# Substitutions in a minibinder against a ricin B-type lectin domain

The target was the ricin B-type lectin domain of polypeptide N-acetylgalactosaminyltransferase 11 from Xenopus tropicalis.

Target sequence: RPKILQRGRLINMQTNRCLVAQGHPSQKGGLVVAKECDYNDSEQVWSYNEEHELILSNLLCLDMSETRSSDPPRLMKCHGSGGSQQWVFGKSNRLYQVSVGQCLKLVDPMSRKGYVSMAICDGSPSQQWHLE

Starting minibinder: MEIRGEITAMDRETPARQVRIRDDATGTALDAYISEDDLARVQKGERLTFELRDAPGKFHPVVERVRR

Here is the predicted structure of the unmutated complex.
């Protein structure tokens, strides 16, 4: 099994909200959203491993596959084949998805809906994420 | 395919080298890969003509040519 490099909550630095499952974290194809962090809820914890996978609650991987009709990333079974499940933390606290070549963005920091999408990496505050 | 549009975002920081173009005719946006040379010659906010090619197996089309 790939070694876990870091475990923690994935926090949008503009809003201090946590990336969490919109529905049940075990539901394949489920969306993720940025919601107020709940430090009593261990299902909000991500594992980041040496394959660059982000695994929510030890269940599903954050995935950017082109089979969905929407732009946002989804939770999918971890496949270990890289690409759509490879995420890289980088400069300006970006969270870069390898296959799409774009960065995770909180769409509207003023909305409590917390929708995220992929966007061209520009270093803006809404694209700044930290795993802690 | 050819569109006239405004560059609304560009990635000079990662090896992805992409631009977002707002199509003047439709008002909608699309993302495209762009060469290092073309990226160096354009700026955010410029309105340009883009010749685009579909790239099978990739998320976005490719800018083949940029013209004033």
């Amino acid at each position: 099994r790939p070694k876990i490099l870091q475990r923690g909550r994935l926090i949008n630095m503009q809003t201090n909200r946590c990336l969490v499952a919109q529905g049940h974290p075990s539901q394949k194809g489920g969306l993720v959203v940025a919601k107020e962090c709940d430090y009593n809820d261990s299902e909000q914890v991500w594992s980041y491993n040496e394959e660059h996978e982000l695994i929510l609650s030890n269940l599903l991987c954050l995935d950017m596959s082109e089979t969905r009709s929407s732009d946002p990333p989804r939770l999918m079974k971890c496949h270990g084949s890289g690409g759509s499940q490879q995420w890289v933390f980088g400069k300006s606290n970006r969270l870069y998805q390898v296959s799409v070549g774009q960065c995770l963005k909180l769409v509207d920091p003023m909305s409590r809906k917390g929708y995220v999408s992929m966007a061209i990496c520009d270093g803006s505050p809404s694209q700044q994420w930290h795993l802690e | 395919m050819e569109i006239r549009g405004e560059i609304t975002a560009m990635d000079r920081e990662t090896p992805a080298r992409q631009v977002r173009i707002r199509d003047d005719a439709t008002g909608t946006a699309l993302d495209a890969y762009i060469s290092e040379d073309d990226l160096a010659r354009v700026q955010k906010g410029e309105r340009l003509t883009f010749e685009l090619r579909d790239a099978p197996g990739k998320f976005h089309p490719v800018v083949e040519r940029v013209r004033r």

All structures and binding changes described here were computed, and none was confirmed by measurement.

## Step 1: Q18→D and R20→I

Q18→D and R20→I, in the binder's second strand, were predicted to be very damaging, so the starting design remained the reference, the best design so far. Q18 had hydrogen-bonded to target Q102 and the backbone of V100 and G101, while R20 only grazed target M118 and I120. The variant had no reliable binding position. Aspartate is shorter and lacks glutamine's donor group, a possible cause, but the substitutions were not separated.

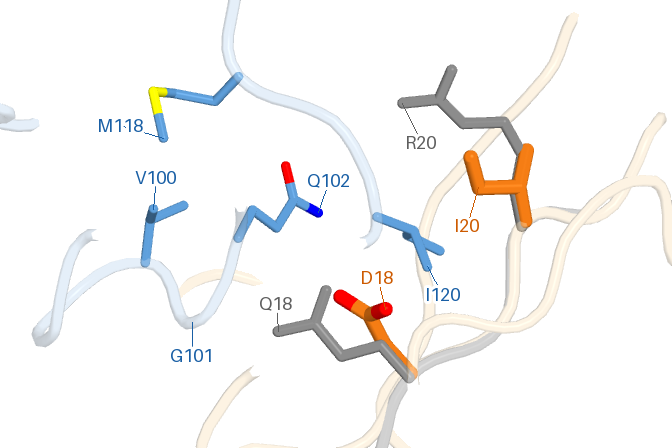
Q18→D and R20→I overlaid on the reference pose near target V100, G101, Q102 and I120, with old side chains gray, new ones orange and target residues blue. Only one of the repeated predictions is pictured each time, with dashes for its possible hydrogen bonds; the text follows the consensus of the predictions, so the two can differ.

## Step 2: D11→E and R20→I

Pairing the loop substitution D11→E with R20→I gave far lower predicted affinity. Binder D11 had lightly touched target G101, I120 and C121, and R20 was similarly peripheral, yet the complex could no longer be modelled confidently. Such faint contacts do not explain the loss.

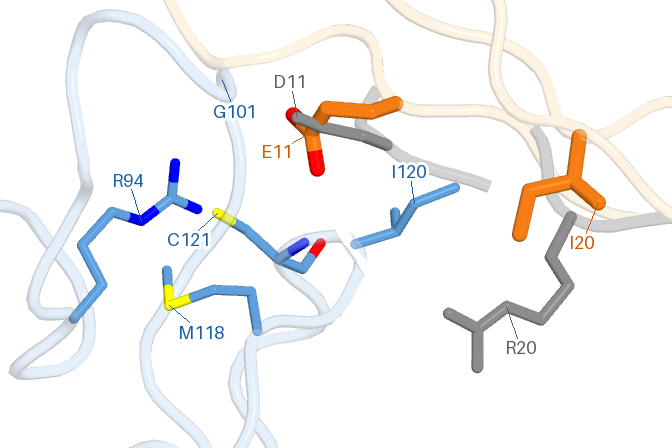
D11→E and R20→I beside target R94, G101, M118, I120 and C121.

## Step 3: E13→K

With E13→K in the same loop, the modelled interaction became much weaker. The glutamate had formed a salt bridge with target R94, and the lysine variant found no dependable pose. Repulsion between positive charges is a likely contributor.

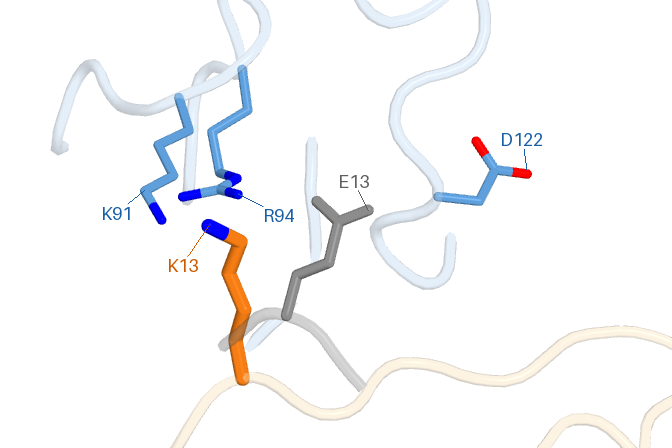
E13→K overlaid on the reference pose, with target K91, R94 and D122.

## Step 4: H60→F

H60→F, in a loop near the binder's C-terminus, was predicted to be advantageous and entered the reference. Histidine had hydrogen-bonded to target Q102, whereas phenylalanine rested against both V100 and Q102. Covering the nonpolar valine probably outweighed the lost bond.

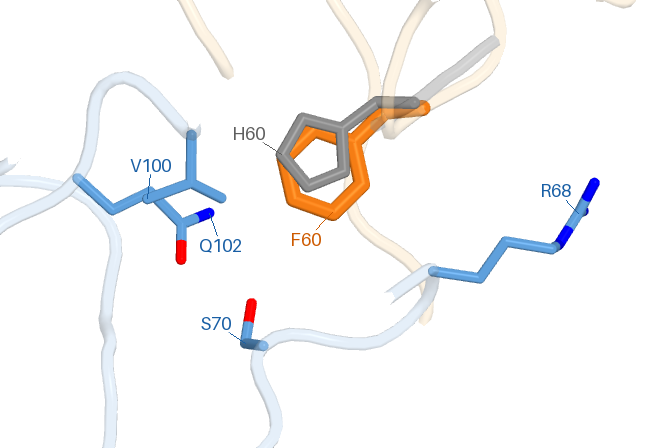
H60→F among target R68, S70, V100 and Q102.

## Step 5: E13→D

The loop substitution E13→D left predicted affinity about unchanged and was not kept. The salt bridge to target R94 gave way to contact with K91. Retaining a negative charge near these basic residues may have mattered more than the exact pairing.

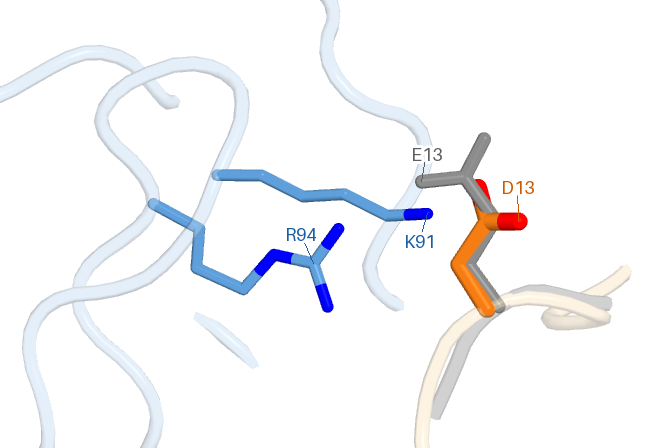
E13→D next to target K91 and R94.

## Step 6: D31→E

D31→E, in the binder's third strand, was predicted to be harmful. Both acids hydrogen-bonded to target Q102 and lay against I120, so the contacts leave the result unexplained. The extra methylene may have made the same bond harder to hold.

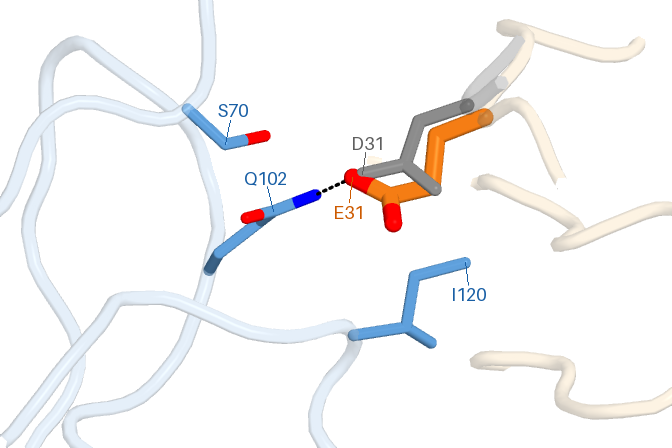
D31→E with target S70, Q102 and I120.

## Step 7: T14→Y

The modelled interaction weakened with the loop substitution T14→Y. Threonine had nestled against target R94, Y96 and C121, but tyrosine kept no lasting contact. Its ring was probably too large for that spot.

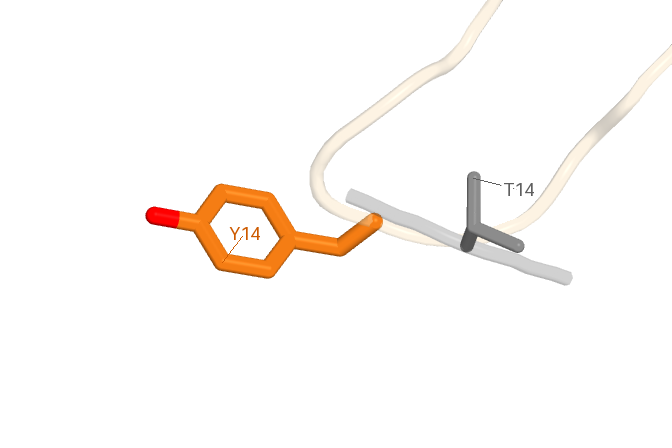
T14→Y with the earlier binder overlaid on the new pose and no target residue close enough to draw.

## Step 8: D11→S

D11→S lowered predicted affinity. Of aspartate's light contacts with target G101, I120 and C121, serine retained only I120, and binder T14 lost its hold on target R94, Y96 and C121. This suggests that position 11 helps place the surrounding loop.

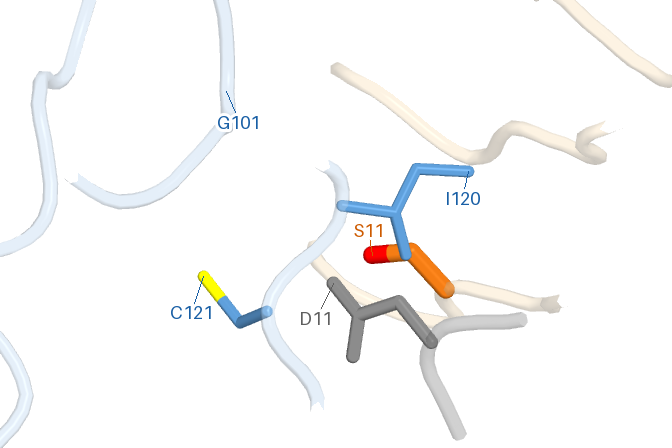
D11→S near target G101, I120 and C121.

## Step 9: M10→V and F59→T

Together, the loop substitutions M10→V and F59→T were predicted to be damaging. Binder position 10 only skimmed the target in either form. F59 had covered target T67, S99 and V100, while threonine reached just T67. Binder F60 also lost target V100, although D31 gained target S69. Removing the ring is a plausible cause, but neither substitution was tested alone.

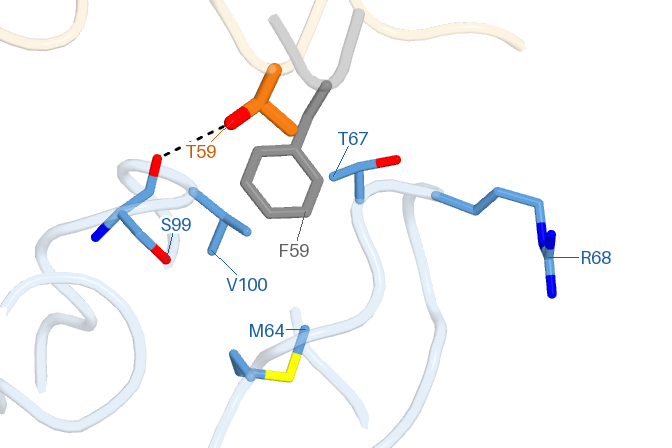
F59→T with target M64, T67, R68, S99 and V100.

## Step 10: F59→E

F59→E made the modelled interaction weaker. Glutamate stayed against target V100 but gave up T67 and S99. Like threonine, it probably could not replace the broad nonpolar face of phenylalanine.

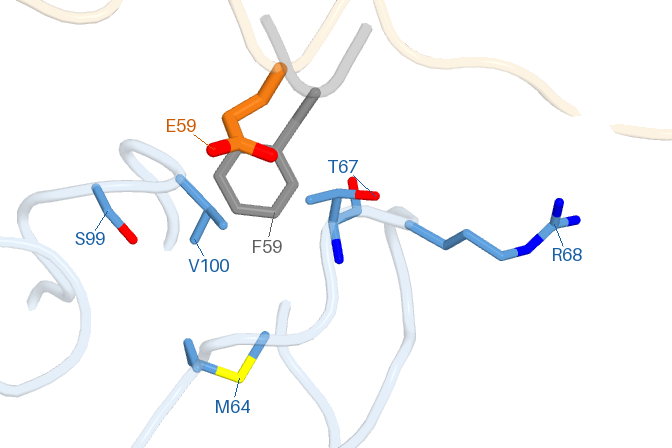
F59→E beside target M64, T67, R68, S99 and V100.

## Step 11: Q18→W

Predicted affinity fell sharply with Q18→W in the second strand. Glutamine had hydrogen-bonded along target V100, G101 and Q102 while leaning on I120, and the variant could not be placed reliably. A bulky indole presumably could not reproduce the amide's bonding pattern.

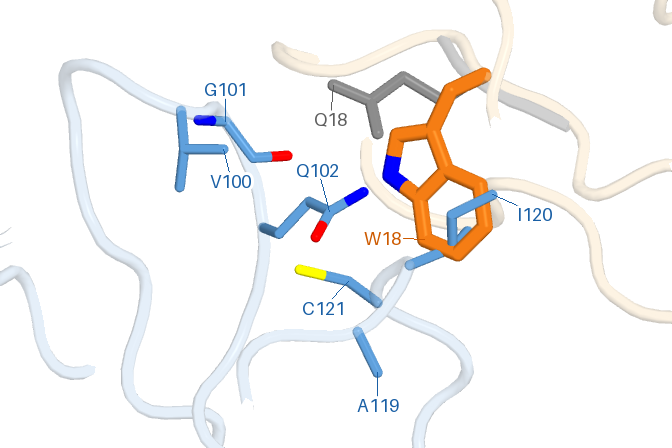
Q18→W overlaid on the reference pose near target V100, G101, Q102 and I120.

## Step 12: D11→L and Y33→R

D11→L in the loop and Y33→R in the third strand were predicted to be very harmful. D11 had brushed target G101, I120 and C121, and Y33 had grazed target V100. No convincing complex emerged, and these marginal contacts do not reveal which substitution was responsible.

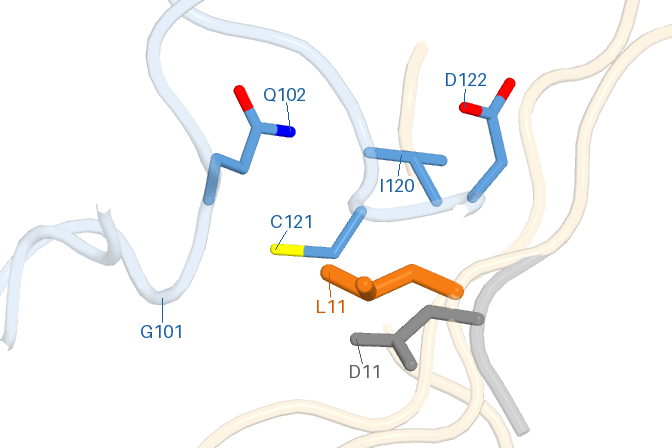
D11→L overlaid on the reference pose near target G101, I120, C121 and D122.

## Step 13: L39→F

L39→F, in the binder's helix, gave much higher predicted affinity and was carried forward. Neither side chain made persistent contact with the target. Elsewhere, binder D11 gained a salt bridge to target R94, F59 traded target T67 for S69, and T14 lost target R94 and C121. The larger side chain may have repositioned the loops through the binder's own packing, though the contacts do not establish why the gain was so large.

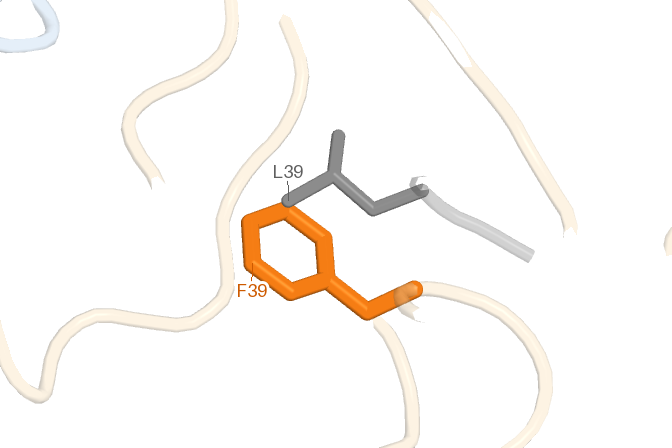
L39→F, with no target residue near enough to draw.

## Step 14: D11→N and R20→Q

With D11→N and R20→Q, the modelled interaction grew stronger, and both joined the reference. Position 11 stayed against target C121 but exchanged its salt bridge to R94 for a hydrogen bond to the C121 backbone. Position 20 still only brushed target I120. Binder E13 switched its salt bridge from target R94 to K91, and T14 regained target C121. Asparagine's amide may suit that backbone, but the credit belongs to the pair.

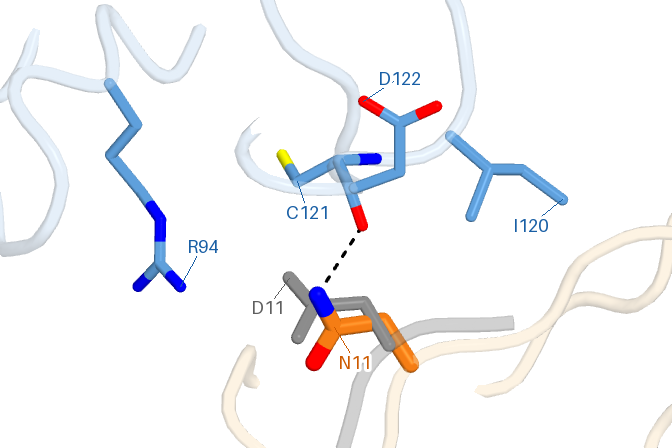
D11→N among target R94, I120, C121 and D122.

## Step 15: F60→P

The loop substitution F60→P was predicted to be severely damaging. Phenylalanine had lain across target S69, V100 and Q102, and with proline the binding position became uncertain. Losing the aromatic surface, constraining the backbone, or both could account for this.

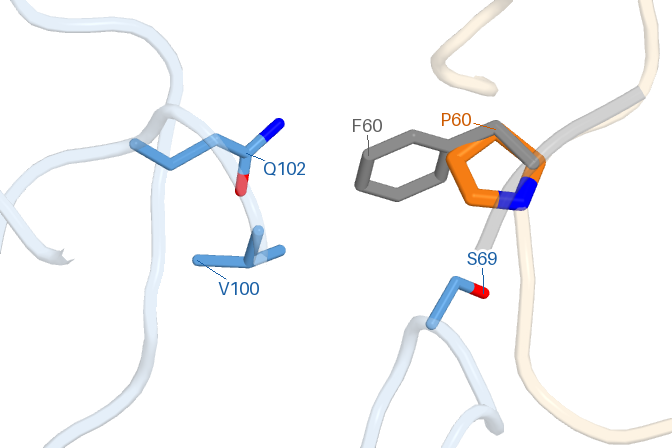
F60→P overlaid on the reference pose, with target S69, V100 and Q102.

## Step 16: K58→N and F59→L

K58→N and F59→L, in the same loop, greatly weakened the modelled interaction. K58 had only skimmed target T67, while F59 spanned target M64, E66, T67, S99 and V100. The variant had no trustworthy pose. Leucine may have been too small for that patch, although K58→N could also have contributed.

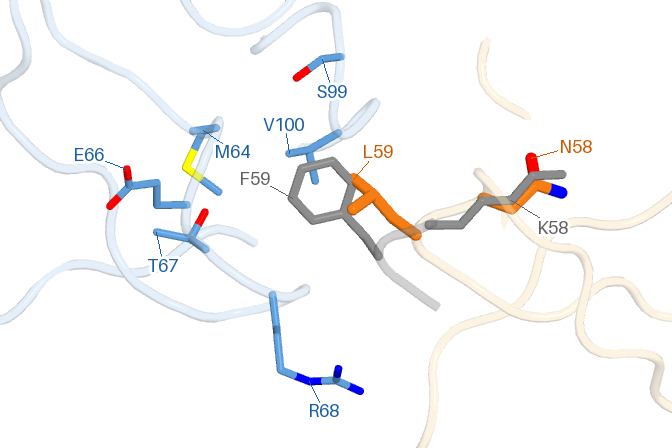
K58→N and F59→L near target M64, E66, T67, S99 and V100.

## Step 17: Q18→A

Q18→A gave far lower predicted affinity. Glutamine had hydrogen-bonded to target Q102 and the V100 backbone and touched I120, and the alanine variant could not be positioned with confidence. Since small and large replacements both fared badly, the amide and its reach probably mattered.

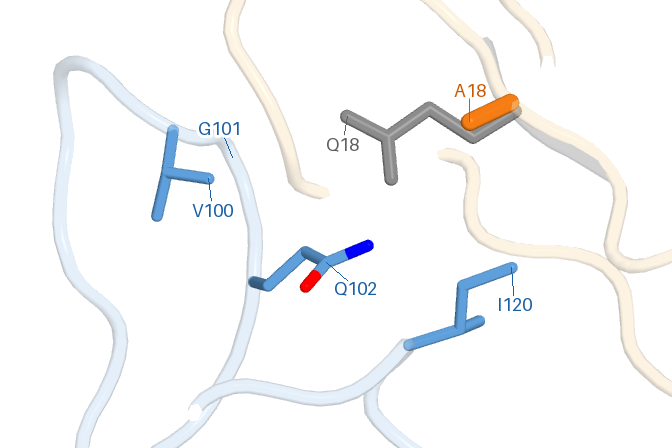
Q18→A overlaid on the reference pose, with target V100, G101, Q102 and I120.

## Step 18: E13→F

E13→F was predicted to be very harmful. It removed the loop's salt bridge to target K91 and left no well-defined complex. Alongside the lysine and aspartate results, this points to a need for negative charge here.

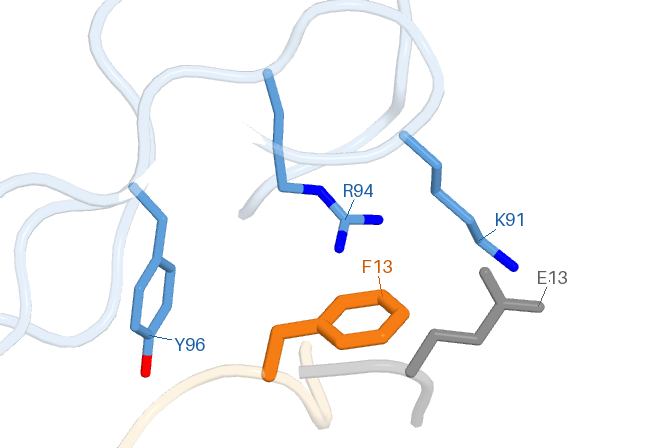
E13→F overlaid on the reference pose near target K91, R94 and Y96.

## The final design

The best design overall came from step 14 and carried H60→F, L39→F, D11→N and R20→Q. Its predicted affinity was far higher than that of the starting design, and its interface was modelled with confidence.

Final sequence: MEIRGEITAMNRETPARQVQIRDDATGTALDAYISEDDFARVQKGERLTFELRDAPGKFFPVVERVRR

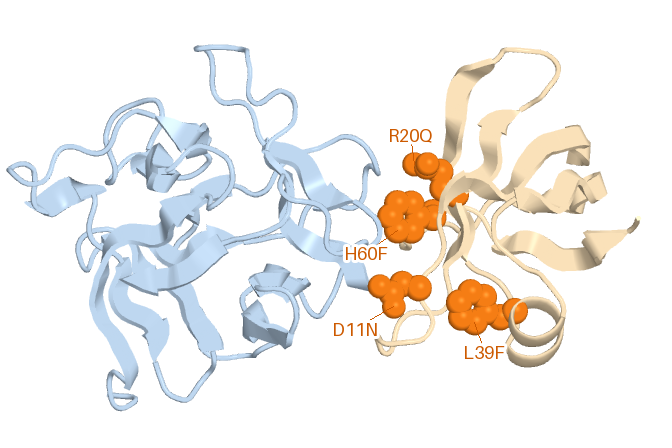
The final complex, with the target pale blue, the binder pale orange and side chains that differ from the start as orange spheres.

## What this target wants from a binder

On the binder's strands, the predictions favor polar side chains of a particular length: Q18 bonding to target Q102 and the V100 backbone, and D31 bonding to Q102. Both join binder A9 against target I120.

In one binder loop, they favor an acid at position 13 near target K91 and R94, and compact T14 against target Y96 and C121. Binder P15 and A16 add contact with target Y96 and G101. Binder N11, bonded to the target's C121 backbone, was favored together with Q20. In the other loop, they favor aromatic F59 and F60 over target V100 and its surroundings. Away from the interface, they prefer phenylalanine to leucine at binder position 39.

The predictions argue against replacing binder Q18, removing the negative charge at 13, lengthening D31, putting a bulky ring at 14 or serine at 11, and giving up either aromatic ring at 59 or 60.